The target was UDP-N-acetylglucosamine kinase from Mycobacteriales.

Target sequence: MIDLGRSFIAETVFSHPSKLDLIRTAHRAGFTVVLHAMLIPEDLAVERVRHRVRAGGHDVPETKVRERHRRLWTPVTDAIALSDVATVYDNSRLRGPRIVARLSGGMTIGSPDWPAWAPEILRSRWPD

Starting binder sequence: MSRRAAEILARLERLAERLGRAQWLPPRRRTEERERAFRELAEFAPEFAEYQPDDDADDVFPVDFFMSFSPRPPRR

Computed backbone of the complex, before any changes:
């Protein structure tokens, strides 16, 4: 897609560092990169995985779900900083996601509205 | 920013909101809502019909992040 000069969408769980390299490669090729990131509390991440396991997914221990959730915020923070535009949402509630931060070029537009449970790396990098 | 670019950004926010809401749905309804949301974006902006998944093959971990990649318009 980048080599062809074509637009595309990529979804990710940020389980592999190659997504940061994708952003860097896109920038070198003159692309604009827009990121949308959903924050959920760690306990909700566990509950979502449990529901999927009950629905026929393979079993994943709760401790591994928590470890993966905690580890993803370092590369996600880097991706937010690298993206031309990033929007961060609080998706902890049934009525739908709420925007808590807008960023351009790694800098917040206005003050973030981080929930109290937001990852510390985000709160310390972009204080509200 | 052009009017078209602003409309695309607004549609990407709409997509994000729909994908976020879909995470609360049972698996079958979540798949249906996701498909509808991507289709609506592609109808407005056919250049975003191209999609690169990064989900685990077992589909157990929720996908909470998406990126759009767009070449910049020519400067001249």
């Amino acid at each position: 897609m980048i080599d062809l000069g074509r637009s595309f969408i990529a979804e990710t769980v940020f389980s592999h560092p190659s997504k940061l390299d994708l952003i860097r490669t896109a920038h070198r090729a003159g692309f604009t990169v827009v990121l949308h990131a959903m924050l959920i509390p760690e306990d909700l991440a566990v509950e979502r995985v449990r529901h999927r396991v009950r629905a026929g997914g393979h079993d994943v221990p709760e401790t591994k779900v928590r470890e993966r959730h905690r580890r993803l915020w370092t590369p996600v923070t880097d991706a937010i900083a690298l993206s031309d535009v990033a929007t961060v949402y609080d998706n902890s509630r049934l009525r739908g996601p709420r925007i808590v931060a807008r960023l351009s070029g790694g800098m917040t537009i206005g003050s973030p509205d981080w929930p109290a449970w937001a990852p510390e790396i985000l709160r310390s990098r972009w204080p509200d | 920013m052009s009017r078209r670019a602003a409309e695309i950004l607004a549609r990407l926010e709409r997509l994000a909101e729909r994908l976020g809401r879909a995470q609360w749905l049972p698996p079958r309804r979540r798949t249906e809502e996701r498909e509808r949301a991507f289709r609506e974006l592609a109808e407005f902006a056919p250049e975003f019909a191209e999609y690169q998944p990064d989900d685990d093959a077992d589909d157990v971990f929720p996908v909470d992040f998406f990126m759009s990649f767009s070449p910049r318009p020519p400067r001249r």

All structures and binding effects described here were computed, not measured.

The first mutant had alanine in place of Gly20, whose backbone hydrogen-bonded to target Asn91, and leucine in place of Phe69, a strand residue lying against target Phe8, Leu22, Ala26, Phe31 and Val33. The predicted verdict for binding was no change, so the starting design remained the incumbent. Leu69 kept only target Phe8 and Val33, while Ala20 gained target Met38 and Pro97, possibly compensating.

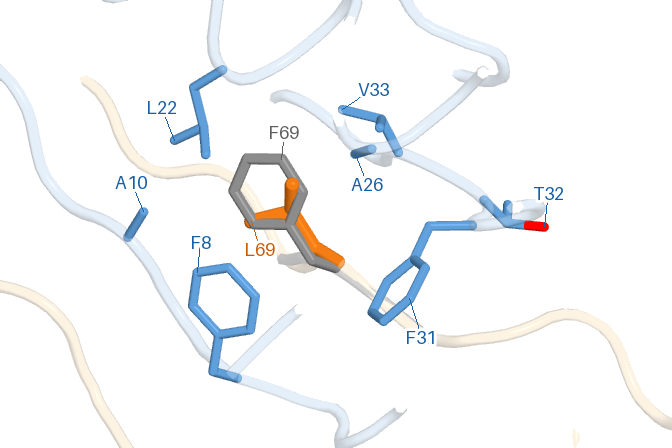
Leucine (orange) in place of Phe69 (gray), with target residues including Phe8, Leu22 and Val33 in blue. These views use one predicted model apiece and draw its polar contacts as dashes; the text follows the consensus of the predictions, so the two can differ.

Next came phenylalanine in place of Leu9, which touched target Val34, and glutamine in place of Arg72, which bonded to target Gly30, Thr32 and Asp84. The modelled binder held the target about as firmly. Phe9 kept its contact and Gln72 lost those bonds, suggesting that they contributed little.

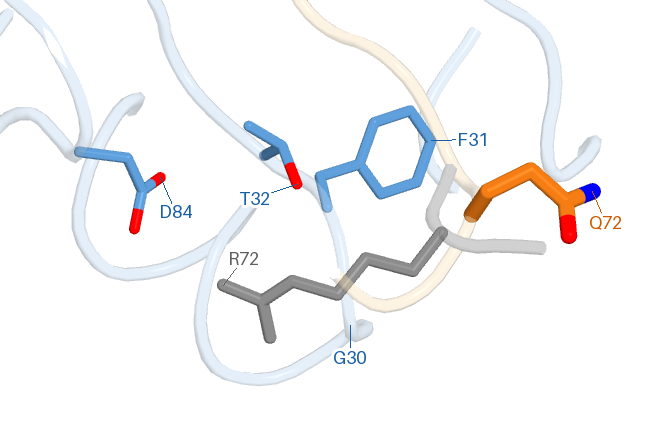
Glutamine in place of Arg72, near target Gly30, Thr32 and Asp84.

Lysine in place of Leu19, which grazed target Glu11, accompanied tyrosine in place of Met67, which rested on target Ile23 and Leu35. This mutant was predicted to bind far worse. Lys19 formed a salt bridge with target Glu11 and Tyr67 added target Thr12, but hydrogen bonds to target Arg52 and Arg95 disappeared. The rigid ring may have fitted poorly, or lysine may have unsettled the first helix.

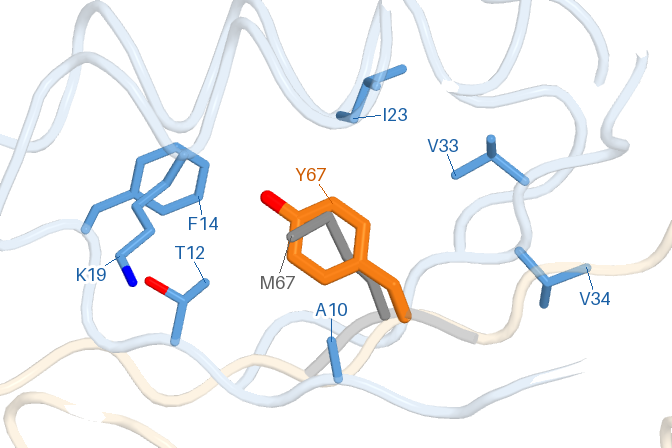
Tyrosine in place of Met67, near target Ala10, Thr12 and Ile23.

Another mutant had phenylalanine in place of Trp24, which touched target Leu44 and residues 92–94, and proline in place of Phe69, whose backbone paired with target Phe8. The computed verdict was impairment. Both positions lost a hydrogen bond, and Pro69 packed less extensively. Unlike the tolerated leucine, proline has no amide hydrogen for strand pairing, a likely cause.

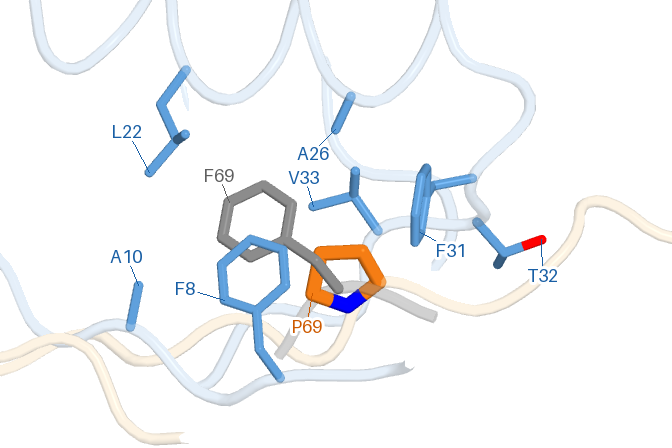
Proline in place of Phe69, near target Phe8 and Phe31.

Glutamine in place of Val63, which lay along target Glu11, Thr12 and Val13, came with leucine in place of Phe66, which touched target Glu11 and His36. The binder was predicted to hold the target more firmly, and this mutant became the incumbent. Gln63 kept the same neighbours, while Leu66 traded target Glu11 for Ile9. That hydrophobic pairing may have helped, although neither change was tested alone.

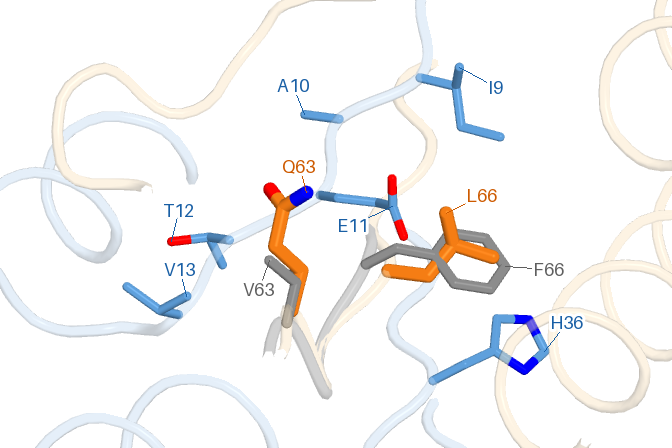
Leucine in place of Phe66 and glutamine in place of Val63, near target Ile9, Glu11 and His36.

Proline in place of Ala16, which sat against target His36 and Tyr89, was paired with alanine in place of Asp59, which skimmed target Arg52, Gly57 and His58. Binding was expected to be far worse. Pro16 kept its neighbours and the Ala59 backbone bonded to target Arg52, but the first helix lost contacts with target Val34 and Arg102. Proline probably distorted that helix.

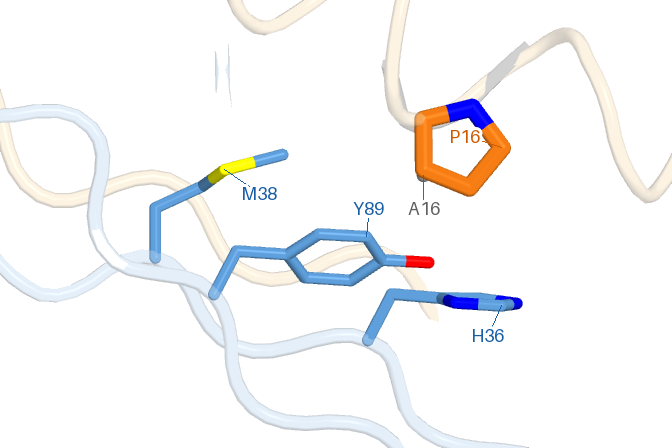
Proline in place of Ala16, near target His36 and Tyr89.

Isoleucine in place of Val60, which touched target Val49, Arg52, Gly57 and His58, joined methionine in place of Gln63, beside target residues 11–13. The predicted verdict was no change. Ile60 added target Val53 and a backbone bond to target Arg52, and Met63 kept the existing contacts. Both loop positions seemed accommodating.

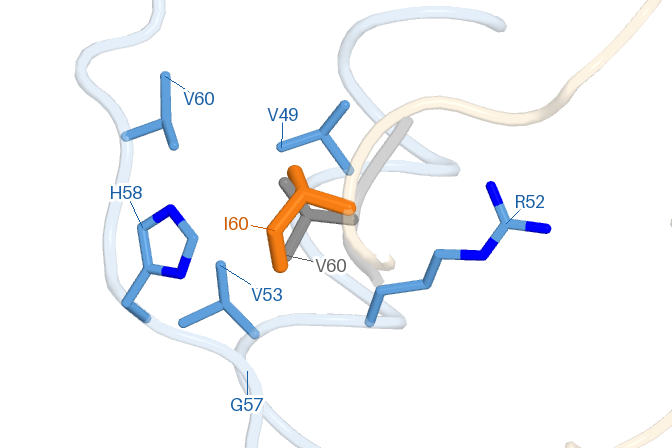
Isoleucine in place of Val60, near target Val49, Arg52 and Val53.

The same loop then received tyrosine in place of Val60 and isoleucine in place of Phe61, whose ring met target Val49, Val65 and Arg68. The modelled grip was about as firm. Tyr60 touched target Arg52 and Val53, and Ile61 touched target Val13 and Arg68, so new packing may have replaced the old.

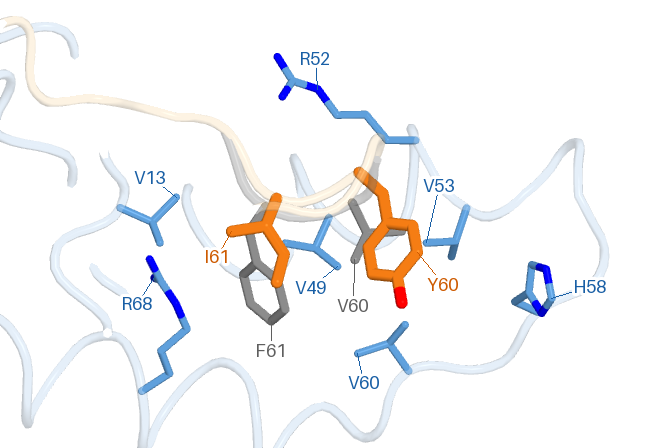
Tyrosine in place of Val60 and isoleucine in place of Phe61, near target Val13, Val53 and Arg68.

Alanine went in place of both Asp55, which brushed target Lys19, and Ser70, whose backbone paired with target Thr32. The mutant was predicted to bind about equally well. Ala55 made no lasting contact and Ala70 preserved the pairing, suggesting that neither original side chain mattered much.

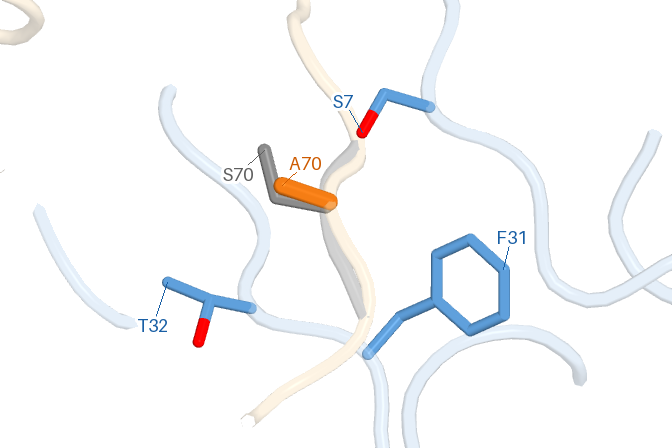
Alanine in place of Ser70, near target Thr32.

Glycine in place of Gln63, beside target residues 11–13, came with histidine in place of Ser70, opposite target Thr32. The computed verdict was no change. Gly63 gave up its packing, while His70 kept the backbone bond. The glutamine side chain appeared dispensable, although new first-helix contacts may have masked its loss.

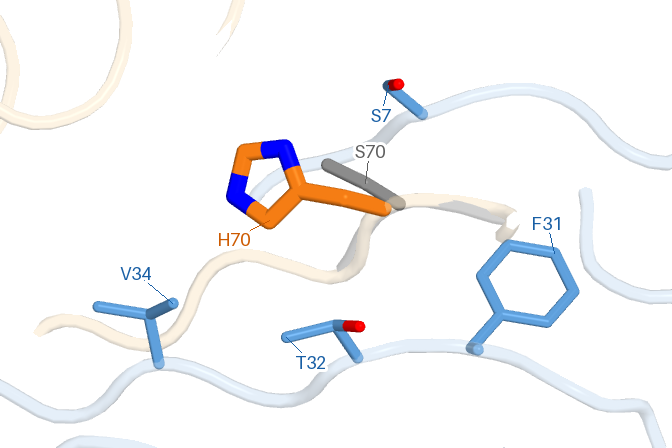
Histidine in place of Ser70, near target Thr32 and Val34.

The first helix next received phenylalanine in place of Leu9, against target Val34, and isoleucine in place of Glu13, which formed a salt bridge with target Arg102. The binder was expected to hold on about as firmly. Phe9 additionally reached target Val85, and Ile13 made only glancing contacts. The lost bridge was apparently not essential.

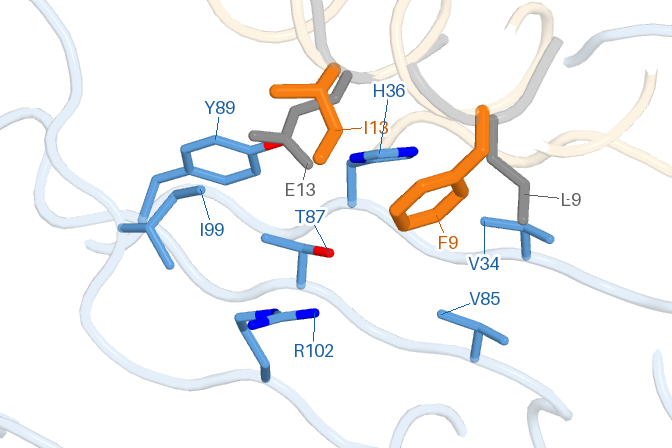
Isoleucine in place of Glu13 and phenylalanine in place of Leu9, near target Val34, Val85 and Arg102.

Phenylalanine in place of Ala16, against target His36 and Tyr89, accompanied tryptophan in place of Ser68, whose backbone paired with target Val34. Predicted binding was about equally good. Phe16 added target Ala37 and Met38, and Trp68 added target Ser7 and Ile9. There seemed to be room for bulk, though losses at binder Leu9 and Trp24 may have offset any benefit.

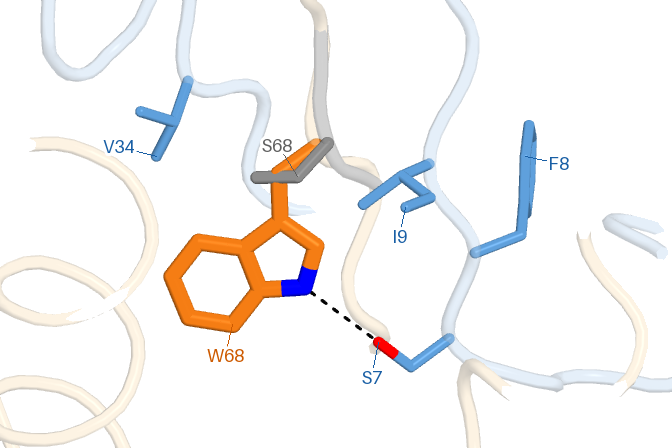
Tryptophan in place of Ser68, near target Ser7, Ile9 and Val34.

The next mutant had phenylalanine in place of Arg21, loosely adjoining the target loop around Gly96, and tyrosine in place of Pro71, which touched target Gly5, Ser7 and Phe31. The predicted verdict was no change. Phe21 leaned on target Arg95, and Tyr71 exchanged packing on target Ser7 for a backbone bond, suggesting that both sites were permissive.

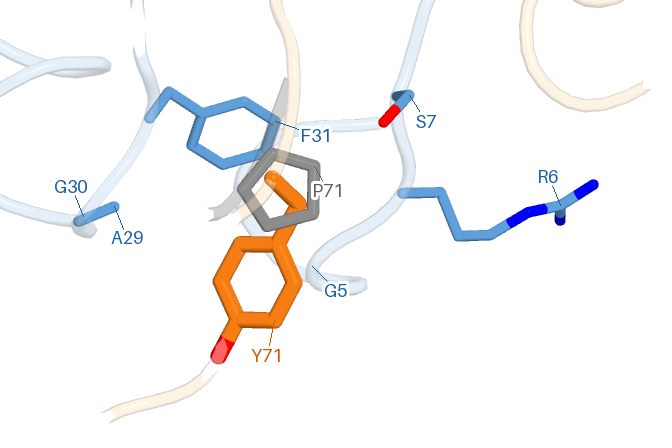
Tyrosine in place of Pro71, near target Gly5, Ser7 and Phe31.

Methionine in place of Leu12, which grazed target Ile9 and His36, joined tryptophan in place of Phe48, which lay on target Ser7 and Phe8. The modelled binder held the target less firmly. Both new side chains packed against target Ile9, and the contacts offered no clear explanation for the decline.

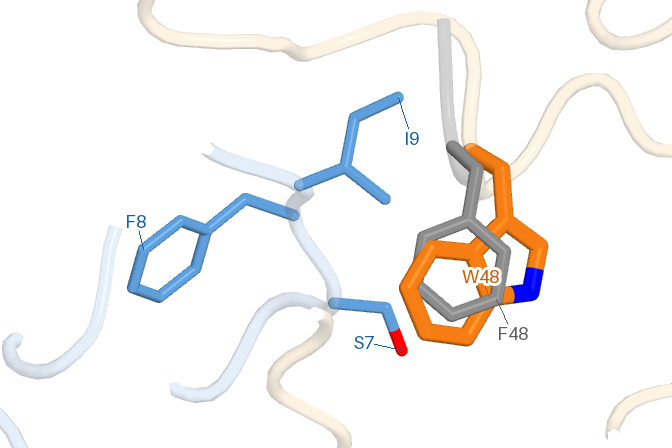
Tryptophan in place of Phe48, near target Ser7, Phe8 and Ile9.

Glycine in place of Pro62, which touched target Arg48 and Arg52, came with proline in place of Gln63, beside target residues 11–13. This mutant was predicted to bind better and became the incumbent, retaining Leu66. Gly62 made little contact and Pro63 kept target Glu11 and Thr12, while binder Trp24 shifted onto target Ile40 and Arg48. A flexible residue followed by a rigid one may have eased the loop into the strand.

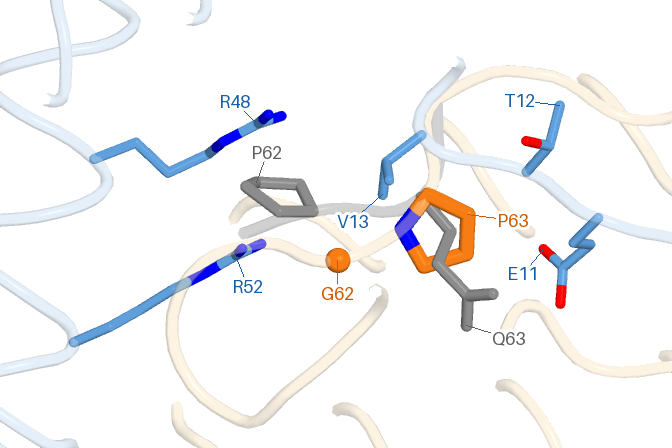
Glycine in place of Pro62 and proline in place of Gln63, near target Glu11, Thr12 and Arg48.

Tryptophan in place of Gln23, which hydrogen-bonded to target Arg52, was paired with alanine in place of Ser68, opposite target Val34. The computed verdict was impairment. Ala68 kept its backbone bond, but Trp23 left target Arg52 and took over target Ile40 and Arg48 from binder Trp24. Lost hydrogen bonds and competition between the rings were plausible causes.

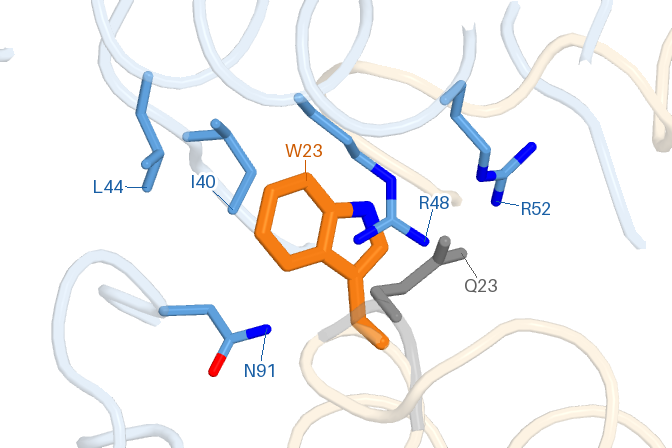
Tryptophan in place of Gln23, near target Ile40, Arg48 and Arg52.

Glutamate in place of binder Gln52, whose backbone paired with target Ile9 and Glu11, accompanied glutamine in place of Pro63, which touched target Glu11 and Thr12. The predicted hold was less firm. Glu52 lost the bond to target Glu11, and Gln63 lost target Thr12. Either the added charge or a looser loop could have been responsible.

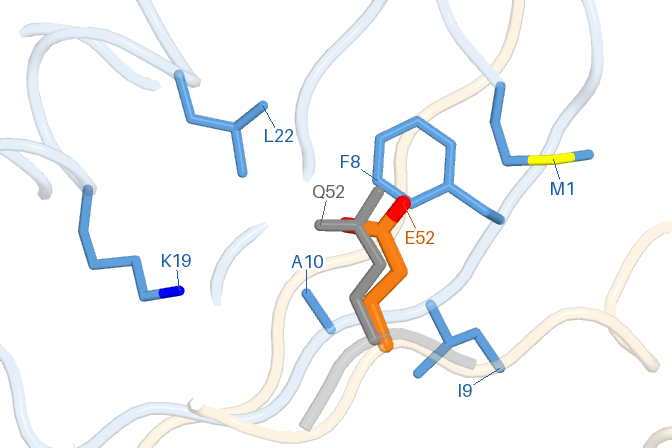
Glutamate in place of Gln52, near target Phe8, Ile9 and Ala10.

Glutamate in place of Gln52 was then combined with arginine in place of Glu50, which touched target Met1 and Phe8 and paired with target Ile9. The mutant was expected to bind about as well as the incumbent. Glu52 kept both backbone bonds, and Arg50 bonded to the backbone of target Arg6 and Ser7. This pointed to losing Pro63 as the previous mutant's problem, unless arginine compensated here.

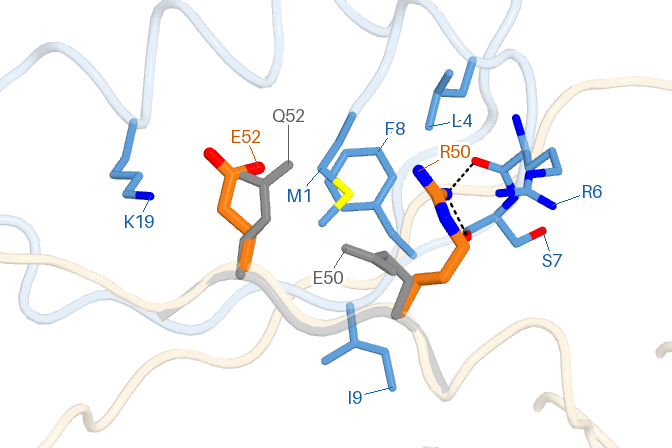
Glutamate in place of Gln52 and arginine in place of Glu50, near target Met1, Arg6 and Ile9.

Aspartate in place of Pro63, against target Glu11 and Thr12, came with isoleucine in place of Leu66, against target His36. The predicted verdict was impairment. Asp63 formed a salt bridge with target Arg52 but sat near target Glu11, and Ile66 retained only its backbone bond. Charge repulsion, lost rigidity or reduced packing could each have contributed.

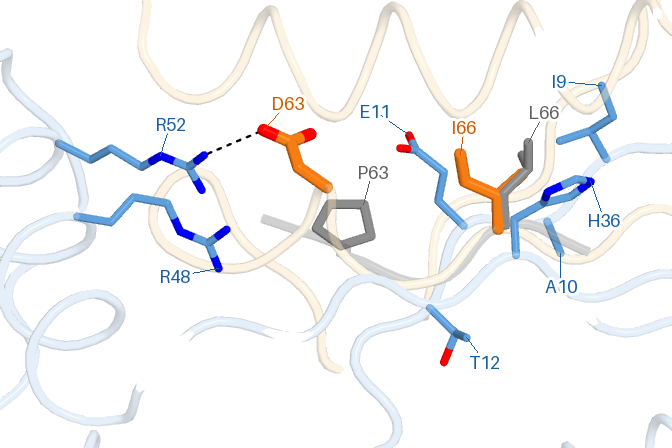
Isoleucine in place of Leu66 and aspartate in place of Pro63, near target Glu11, His36 and Arg52.

The best design by predicted binding had glycine in place of Pro62, proline in place of Val63 and leucine in place of Phe66.

Its sequence: MSRRAAEILARLERLAERLGRAQWLPPRRRTEERERAFRELAEFAPEFAEYQPDDDADDVFGPDFLMSFSPRPPRR

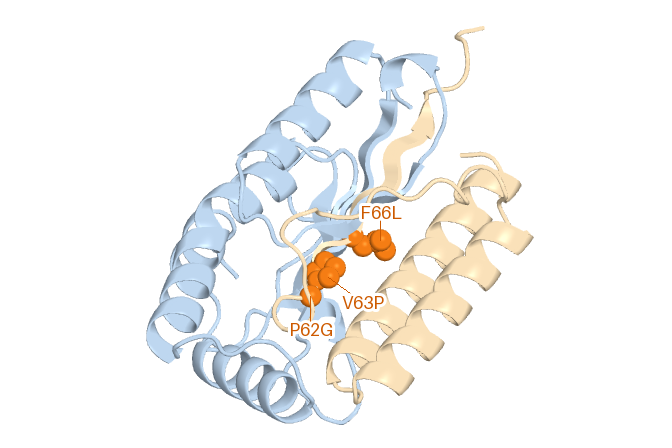
The final complex, with the target pale blue, the binder pale orange and side chains differing from the start as orange spheres.

The predictions favored a binder whose residues 64–72 paired with the target backbone, supported by backbone bonds from positions 50 and 52. Along that strand, Phe65, Met67 and Phe69 supplied hydrophobic packing, and Asp64 met target Arg48, although positions 64 and 65 were never varied. The preferred combination placed Gly62 and Pro63 before the strand and Leu66 against target His36. In the first helix, it kept polar Gln23 at target Arg52 and aromatic Trp24 against target Leu44.

Extra bulk alone brought no predicted gain. The predictions argued against proline at helical position 16 or strand position 69, and against the pairs Lys19 with Tyr67, Met12 with Trp48, Trp23 with Ala68, and Asp63 with Ile66. Because changes always came in pairs, each single-residue preference remained an inference.